Client: The target is an Rpn family recombination-promoting nuclease/putative transposase from an unclassified Nostoc.

Target sequence: MIDHDRLFKELLSTFFIEFLDLFLPQVVSQIDRNSIQFLPQEVFTDVTSGEKKEIDLLAQCRFQQQDTCFLIHVENQSYTETAFAKRMFKYFGRLHEKYDLAIYPVVIFSFDEPKRPEPQNYRVTFGDFKVLEFQFAAIQLNRLNWRDFLTQPNPVAAALMAKMNI

Starting minibinder: DDDDEREELRRRLKELLDNPSTSFDEFRDAFRRFLDSGFDEPFRNVSGAEFEAVLDMLKGMSEEQRLIAFKYFALELFPDEFLDDQ

This is the structural model for those sequences.
């Protein structure tokens, strides 16, 4: 009955403000904290494989002092995947088409190895012509020192500490 | 012997993870026993200091909130021990 994806969603939906305070303070400073709504789980069919893909967490937020909304999309990636950045771009495309809103894409890399910095972008070019540069925020836990979080009680830091090293 | 004891502690901890009525104190105590059983995994680096730091970071939260965070911490430490029975 234990479902890792369900526990992740429960963790972040329960402590979403704490998550933003910890890793994305520049985002939390711009939102109306009372506007946060978690959207239903989205399932997209991968056109190439026909495989169904579920996003992990999607929140809708309003900018402070504005009626304008945007989305925060969070993925928990617990294994290495060569085409992960492309998959994040595919999700961005599907979400942007569906909601017509700005999207702040975030990944938590929660695997133990490798400790090298993971790519945070997906690019498409034709020679010198840059067609697309897609970027996302990455929180790579195995590059964080758990001791750096000891002085600030944060339940997200406590929960994620098992995958921190260094 | 020691392998049988660790397996019983693992099974008990998994039952507590699955039970929505588990109290935080009950889960914490079972997890502490599991850690203390001398479980020598090459990839386990939790010290007593790290375990106590997690508990300290969660103090002052509601029981439900502490369970949410602590269960996730425990699952991430030992995913192979607790996910394989699903």
């Amino acid at each position: 009955m234990i479902d890792h994806d369900r526990l992740f969603k429960e963790l972040l939906s329960t402590f979403f403000i704490e998550f933003l305070d910890l890793f994305l303070p520049q985002v939390v400073s711009q939102i109306d904290r009372n506007s946060i709504q978690f959207l239903p789980q989205e399932v997209f069919t991968d056109v190439t494989s026909g495989e169904k893909k579920e996003i992990d967490l999607l929140a809708q937020c309003r900018f402070q002092q504005q009626d304008t909304c945007f989305l925060i999309h969070v993925e928990n990636q617990s294994y290495t995947e060569t085409a992960f950045a492309k998959r994040m771009f595919k999700y961005f495309g599907r979400l942007h088409e569906k909601y017509d809103l700005a999207i702040y894409p975030v990944v938590i890399f929660s695997f133990d190895e490798p400790k090298r910095p993971e790519p945070q972008n997906y690019r498409v070019t034709f020679g010198d012509f840059k067609v697309l540069e897609f970027q996302f925020a990455a929180i790579q836990l195995n590059r964080l020192n758990w001791r750096d979080f000891l002085t600030q009680p944060n339940p997200v830091a406590a929960a994620l500490m098992a995958k921190m090293n260094i | 012997d020691d392998d049988d004891e660790r397996e019983e502690l693992r099974r008990r901890l998994k039952e507590l993870l699955d039970n929505p009525s588990t109290s935080f104190d009950e889960f914490r105590d079972a997890f502490r026993r599991f850690l203390d059983s001398g479980f020598d995994e090459p990839f386990r680096n939790v010290s007593g200091a790290e375990f106590e730091a997690v508990l300290d970071m969660l103090k002052g939260m509601s029981e439900e909130q502490r369970l949410i965070a602590f269960k996730y911490f425990a699952l991430e430490l030992f995913p192979d021990e607790f996910l394989d029975d699903q």

Consultant: All structures and effects here are computed, by comparing predicted interfaces between variants, and none is measured.

Client: What does Asp85Asn do in the binder's C-terminal loop?

Consultant: Asp85 has no consistent contact with the target, and the mutation is predicted to be neutral. Asn85 has none either, so the charge here seems to matter little. The starting design remains the parent sequence.

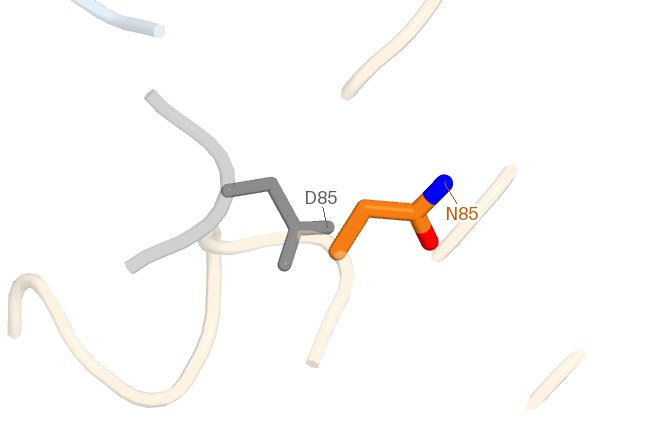
Asp85Asn, with the old binder overlaid on the new pose and no target residue near enough to draw; close-ups show old side chains in gray, new ones in orange and target residues in blue. Here and below, any dashes link polar atoms that lie close in one sampled model; the description keeps to bonds found in a majority of the models.

Client: What about Val54Ser, in helix 3?

Consultant: Val54 rests against the target's Met161. The modelled interface deteriorates. Ser54 only grazes target Ala158 and Met161, and a small hydroxyl side chain is probably poor cover for a nonpolar methionine. Valine stays.

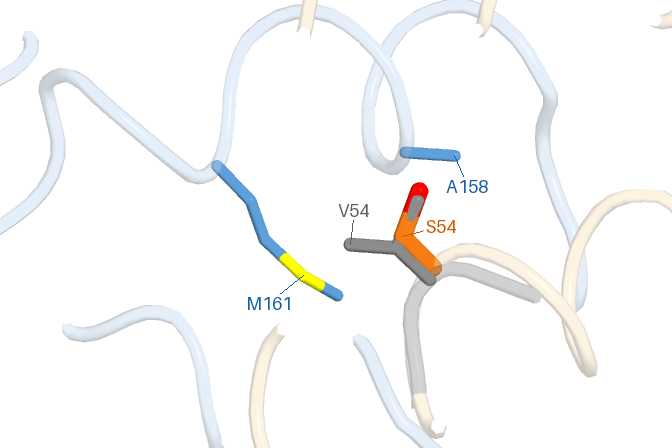
Val54Ser with target Ala158 and Met161.

Client: And Tyr72Gln/Phe82Glu?

Consultant: Tyr72, in helix 4, touches the target's His4, Leu7, Phe8, Leu11, Ala159 and Leu160 and hydrogen-bonds to its Asn76. Loop residue Phe82 just brushes target Ile2. The pair is computed to be unfavorable and is dropped. Gln72 retains Leu11 and Ala159 and bonds to the Phe8 backbone, while Glu82 makes no lasting contact. A polar amide may suit this largely hydrophobic pocket poorly, though either mutation could be responsible.

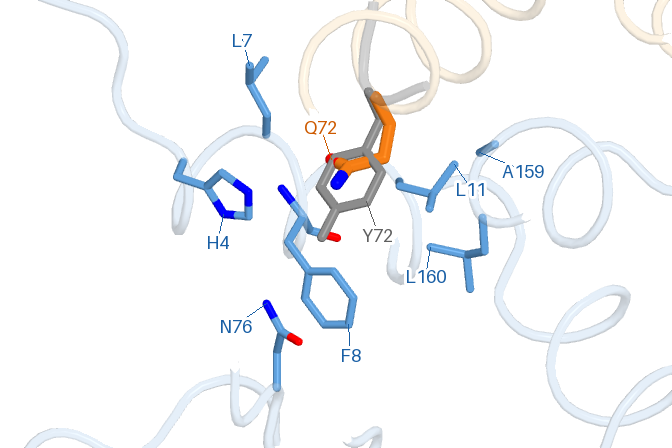
Tyr72Gln with target His4, Leu7, Phe8, Leu11, Asn76, Ala159 and Leu160.

Client: How does Leu58Thr/Phe73Val fare?

Consultant: Leu58, in helix 3, meets target Pro155 and Ala158, and Phe73, in helix 4, covers target Ala159, Met161 and Ala162. The modelled interface deteriorates sharply, so both original residues stay. Thr58 hardly reaches Pro155, and Val73 retains only Ala159. Shrinking both side chains probably leaves this nonpolar surface underfilled, but their shares cannot be separated.

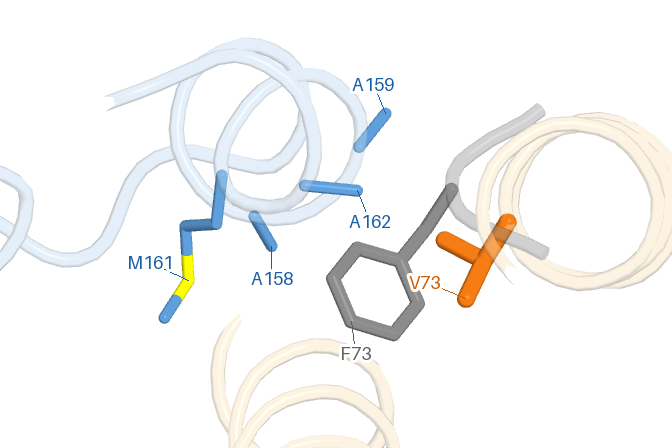
Phe73Val with target Ala158, Ala159, Met161 and Ala162.

Client: What happens with Phe31Leu/Ala69Val?

Consultant: Phe31, in helix 2, has no regular target contact, and Ala69, in helix 4, touches target Pro155. This variant is predicted to be beneficial and becomes the parent sequence. Leu31 stays off the interface, while Val69 reaches Phe15, Ala158 and Ala159 as well as Pro155. The binder's Arg44 also gains a hydrogen bond to the target's Ala162 backbone, although Leu58 loses contacts. Fuller packing at 69 may contribute, but neither mutation can be credited alone.

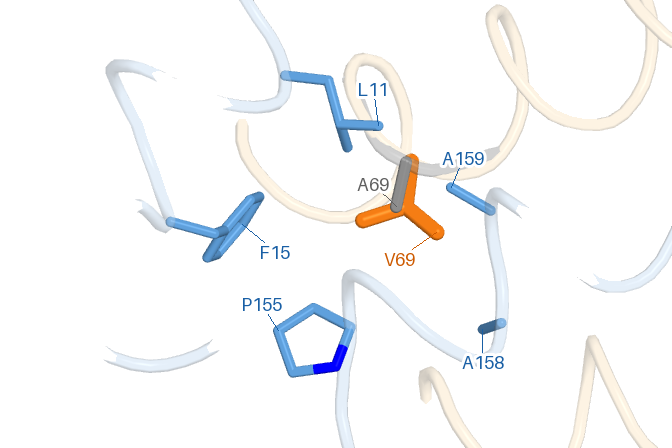
Ala69Val with target Leu11, Phe15, Pro155, Ala158 and Ala159.

Client: What is the effect of Met57Lys/Phe73Pro?

Consultant: Met57, in helix 3, lies across target Pro153, Ala157, Ala158 and Met161, and Phe73 covers Ala159, Met161 and Ala162. The combination is computed to be strongly unfavorable and is discarded. The complex cannot be modelled reliably, so there are no new contacts to interpret. Lysine brings charge to a nonpolar patch, and proline removes the ring and tends to break helices. Either could be enough.

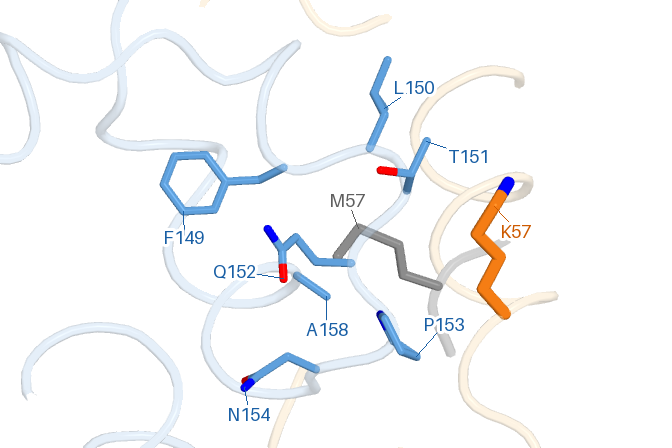
Met57Lys with target Phe149, Leu150, Thr151, Gln152, Pro153, Asn154 and Ala158.

Client: And Ile68Leu, in helix 4?

Consultant: Ile68 contacts the target's Glu10, Leu11, Thr14 and Phe15. The modelled interface is essentially unchanged, and isoleucine stays. Leu68 keeps all of these but Phe15, suggesting that a similarly sized hydrophobic side chain serves about equally well.

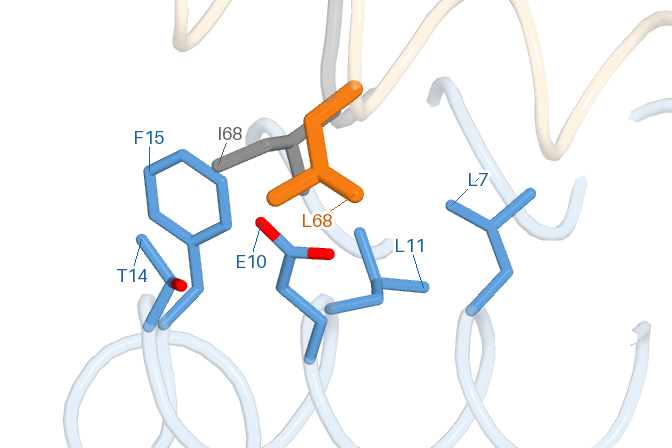
Ile68Leu with target Leu7, Glu10, Leu11, Thr14 and Phe15.

Client: What about Leu58Met/Tyr72Val?

Consultant: In this parent, Leu58 only skims target Ala158. Tyr72 touches target Leu7, Phe8, Leu11, Ala159 and Leu160 and hydrogen-bonds to Asn76. The variant is predicted to be neutral and is not adopted. Met58 has no persistent contact, while Val72 holds Leu7, Phe8, Leu11 and Ala159. The ring and its hydrogen bond therefore look dispensable here. Set beside the glutamine variant, this hints that nonpolar character matters more, though the two differ at other positions too.

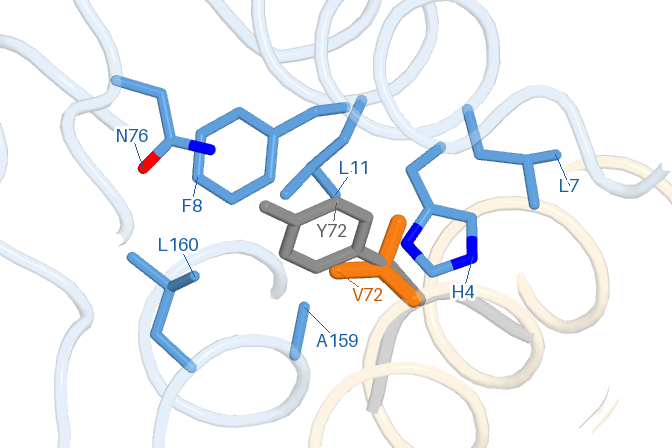
Tyr72Val with target His4, Leu7, Phe8, Leu11, Asn76, Ala159 and Leu160.

Client: Does Glu52Asp, in helix 3, change anything?

Consultant: Glu52 does not consistently engage the target. The computed effect is neutral, leaving the parent sequence as it is. Asp52 also stays clear, and shortening an acid outside the interface presumably costs little.

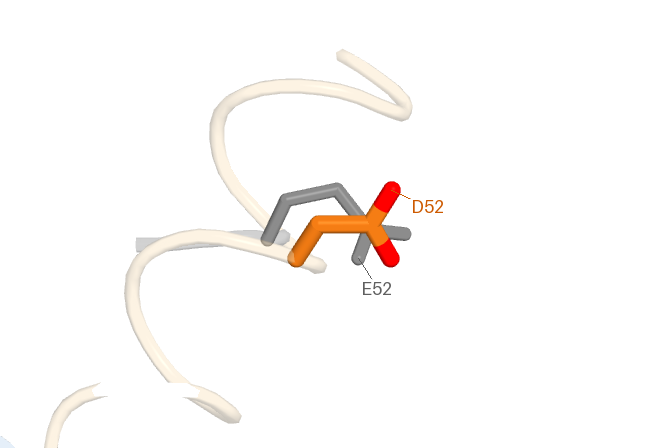
Glu52Asp, with no target residue near enough to draw.

Client: What does Phe73Glu do?

Consultant: Phe73 spans the target's Ala159, Met161 and Ala162, and this mutation is predicted to be strongly deleterious. Glu73 touches only Ala159, and the binder's Arg44 and Glu76 lose their hydrogen bonds to the target backbone. A carboxylate is costly to bury and probably cannot replace the ring's broad nonpolar face. With no second mutation involved, the loss traces to position 73, so phenylalanine stays.

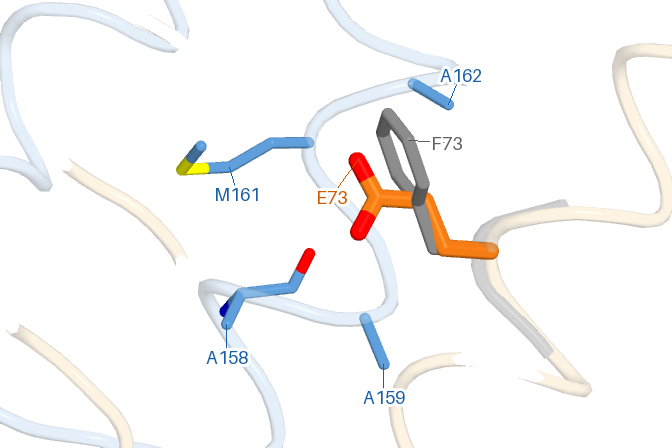
Phe73Glu with target Ala158, Ala159, Met161 and Ala162.

Client: How about Arg44Ile, in the loop before helix 3?

Consultant: Arg44 hydrogen-bonds to the target's Ala162 backbone and leans on Ala162 and Lys163. The modelled interface holds about level, and arginine is retained. Ile44 makes no stable contact, while the binder's Glu50 picks up target Ile166 and its Asp80 bonds to target His4. Either these compensate or the arginine contributes little.

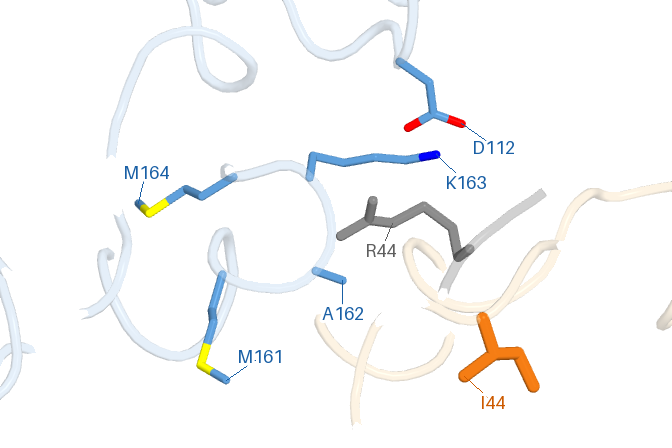
Arg44Ile with target Asp112, Met161, Ala162, Lys163 and Met164.

Client: And Phe73Asp?

Consultant: The ring being replaced again covers target Ala159, Met161 and Ala162. The result is computed to be highly unfavorable and is not carried forward. Asp73 keeps only Ala159, and the same two backbone hydrogen bonds disappear as with glutamate. Both acids, like the valine in the earlier pair, lose Met161 and Ala162, which suggests this site needs a large nonpolar side chain.

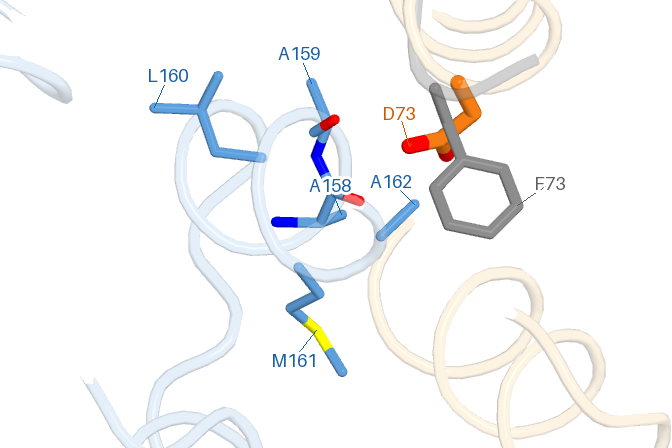
Phe73Asp with target Ala158, Ala159, Leu160, Met161 and Ala162.

Client: What comes of Ser47Asn/Leu83Ile?

Consultant: Both are loop positions, with Ser47 lightly touching target Trp146 and Leu83 resting on target Ile2. The pair is predicted to be deleterious, so the parent sequence stands. Neither new residue keeps a regular contact, and the binder's Glu76 loses its backbone hydrogen bond to target Lys163. A new salt bridge from binder Glu50 to target Arg147 does not rescue it. Losing Ile2 may matter, but Asn47 could equally be the cause.

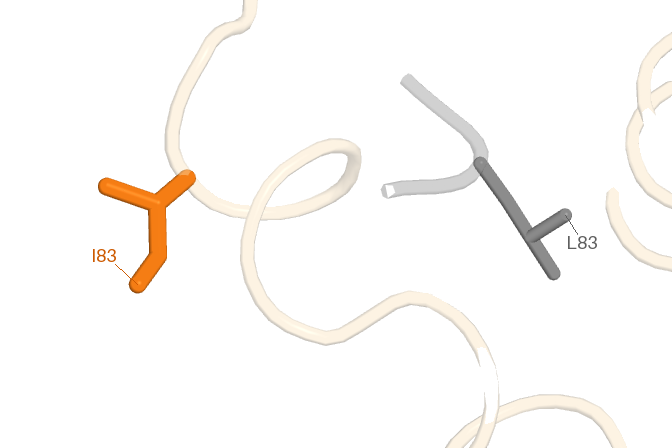
Leu83Ile, with the old binder overlaid on the new pose and no target residue near enough to draw.

Client: And Leu83Trp?

Consultant: Leu83's one partner is the target's Ile2. The modelled interface improves, and this variant becomes the parent sequence. Trp83 touches the same Ile2, while binder Glu76 loses its backbone bond to target Lys163. The broad indole may cover the isoleucine more fully, but the contacts alone do not explain the gain.

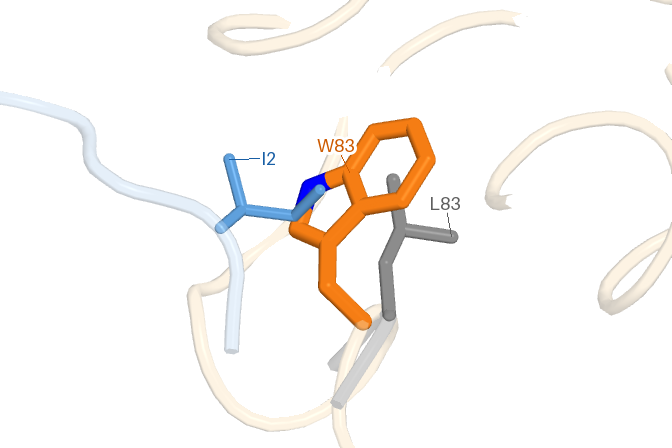
Leu83Trp with target Ile2.

Client: What about Gln65Leu/Val69Met, both in helix 4?

Consultant: Gln65 lies against target Phe15, and Val69 sits among Phe15, Pro155, Ala158 and Ala159. The modelled interface deteriorates severely, and the variant is set aside. No trustworthy binding arrangement emerges, so any explanation is tentative. Methionine may be too long for the space at 69, or leucine may disturb the contact with Phe15.

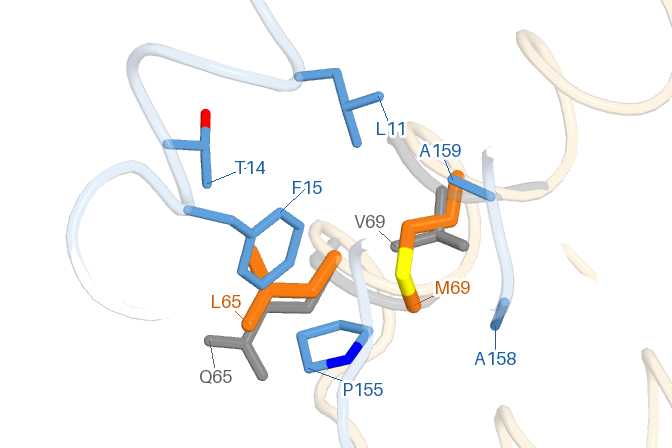
Val69Met and Gln65Leu with target Leu11, Thr14, Phe15, Pro155, Ala158 and Ala159.

Client: How does Glu76Leu, in the same helix, fare?

Consultant: The binder's Glu76 hydrogen-bonds to target His4 and touches both it and Lys163. The mutation is predicted to be neutral, and glutamate stays. Leu76 gives up His4 but contacts Leu160 and Lys163, so nonpolar packing may roughly offset the lost hydrogen bond.

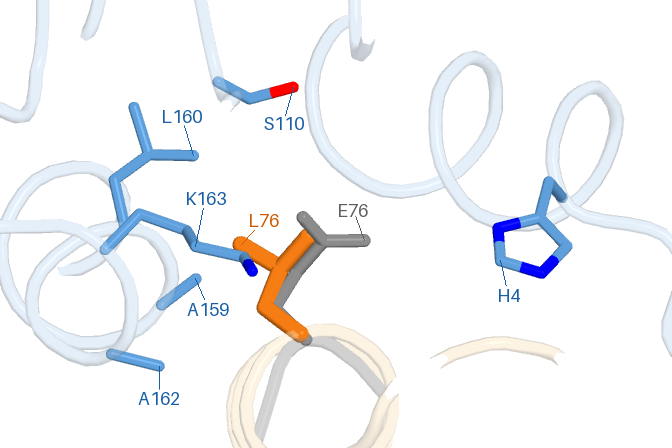
Glu76Leu with target His4, Ser110, Ala159, Leu160, Ala162 and Lys163.

Client: And Val69Ser?

Consultant: Val69 contacts target Phe15, Pro155, Ala158 and Ala159. The modelled interface shows no real change, so valine is kept. Ser69 touches only Pro155 but hydrogen-bonds to its backbone, and binder Leu58 regains Pro155 and Ala158. These may compensate, which cautions against treating valine's extra packing as essential.

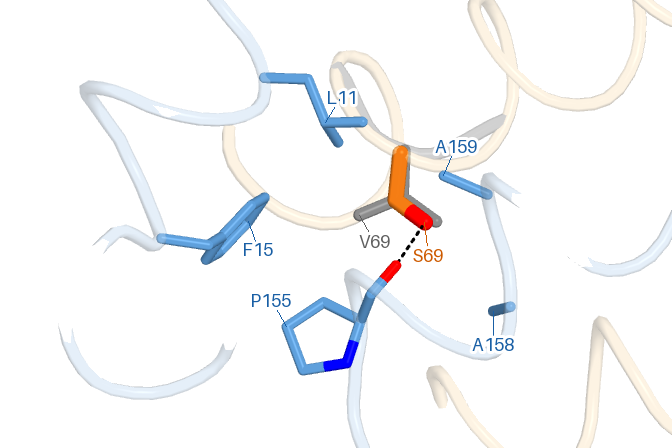
Val69Ser with target Leu11, Phe15, Pro155, Ala158 and Ala159.

Client: Which design comes out best overall?

Consultant: The one carrying Phe31Leu/Ala69Val/Leu83Trp. Its interface is predicted with confidence and is computed to be more favorable than the starting one.

Its sequence: DDDDEREELRRRLKELLDNPSTSFDEFRDALRRFLDSGFDEPFRNVSGAEFEAVLDMLKGMSEEQRLIVFKYFALELFPDEFWDDQ

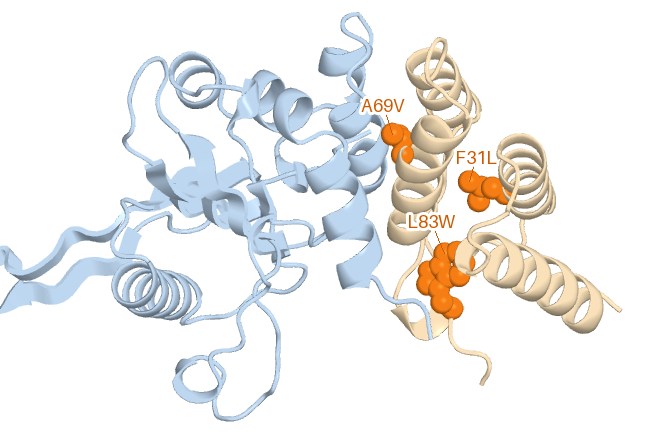
The whole final complex, with the target in pale blue, the binder in pale orange and side chains that differ from the start as orange spheres.

Client: What does this target want from a binder?

Consultant: The predictions favor mostly nonpolar packing from helices 3 and 4. The clearest preference is for a large hydrophobic residue at binder position 73, where phenylalanine covers target Ala159, Met161 and Ala162. Position 72 appears to want a nonpolar side chain against target Leu7, Phe8 and Leu11, with tyrosine or valine serving. Position 68 accepts isoleucine or leucine, and 69 accommodates compact residues such as valine or serine. In helix 3, valine is favored over serine at 54, and Met57 makes broad contact, though it is never varied alone. Tryptophan is favored at 83, against target Ile2.

The side-chain hydrogen bonds from binder positions 44, 72 and 76 each look replaceable, and conservative changes at 52 and 85 make little difference. The predictions argue most firmly against acids at 73. On evidence from paired mutations only, they also discourage valine or proline at 73, lysine at 57, glutamine at 72, and leucine at 65 combined with methionine at 69.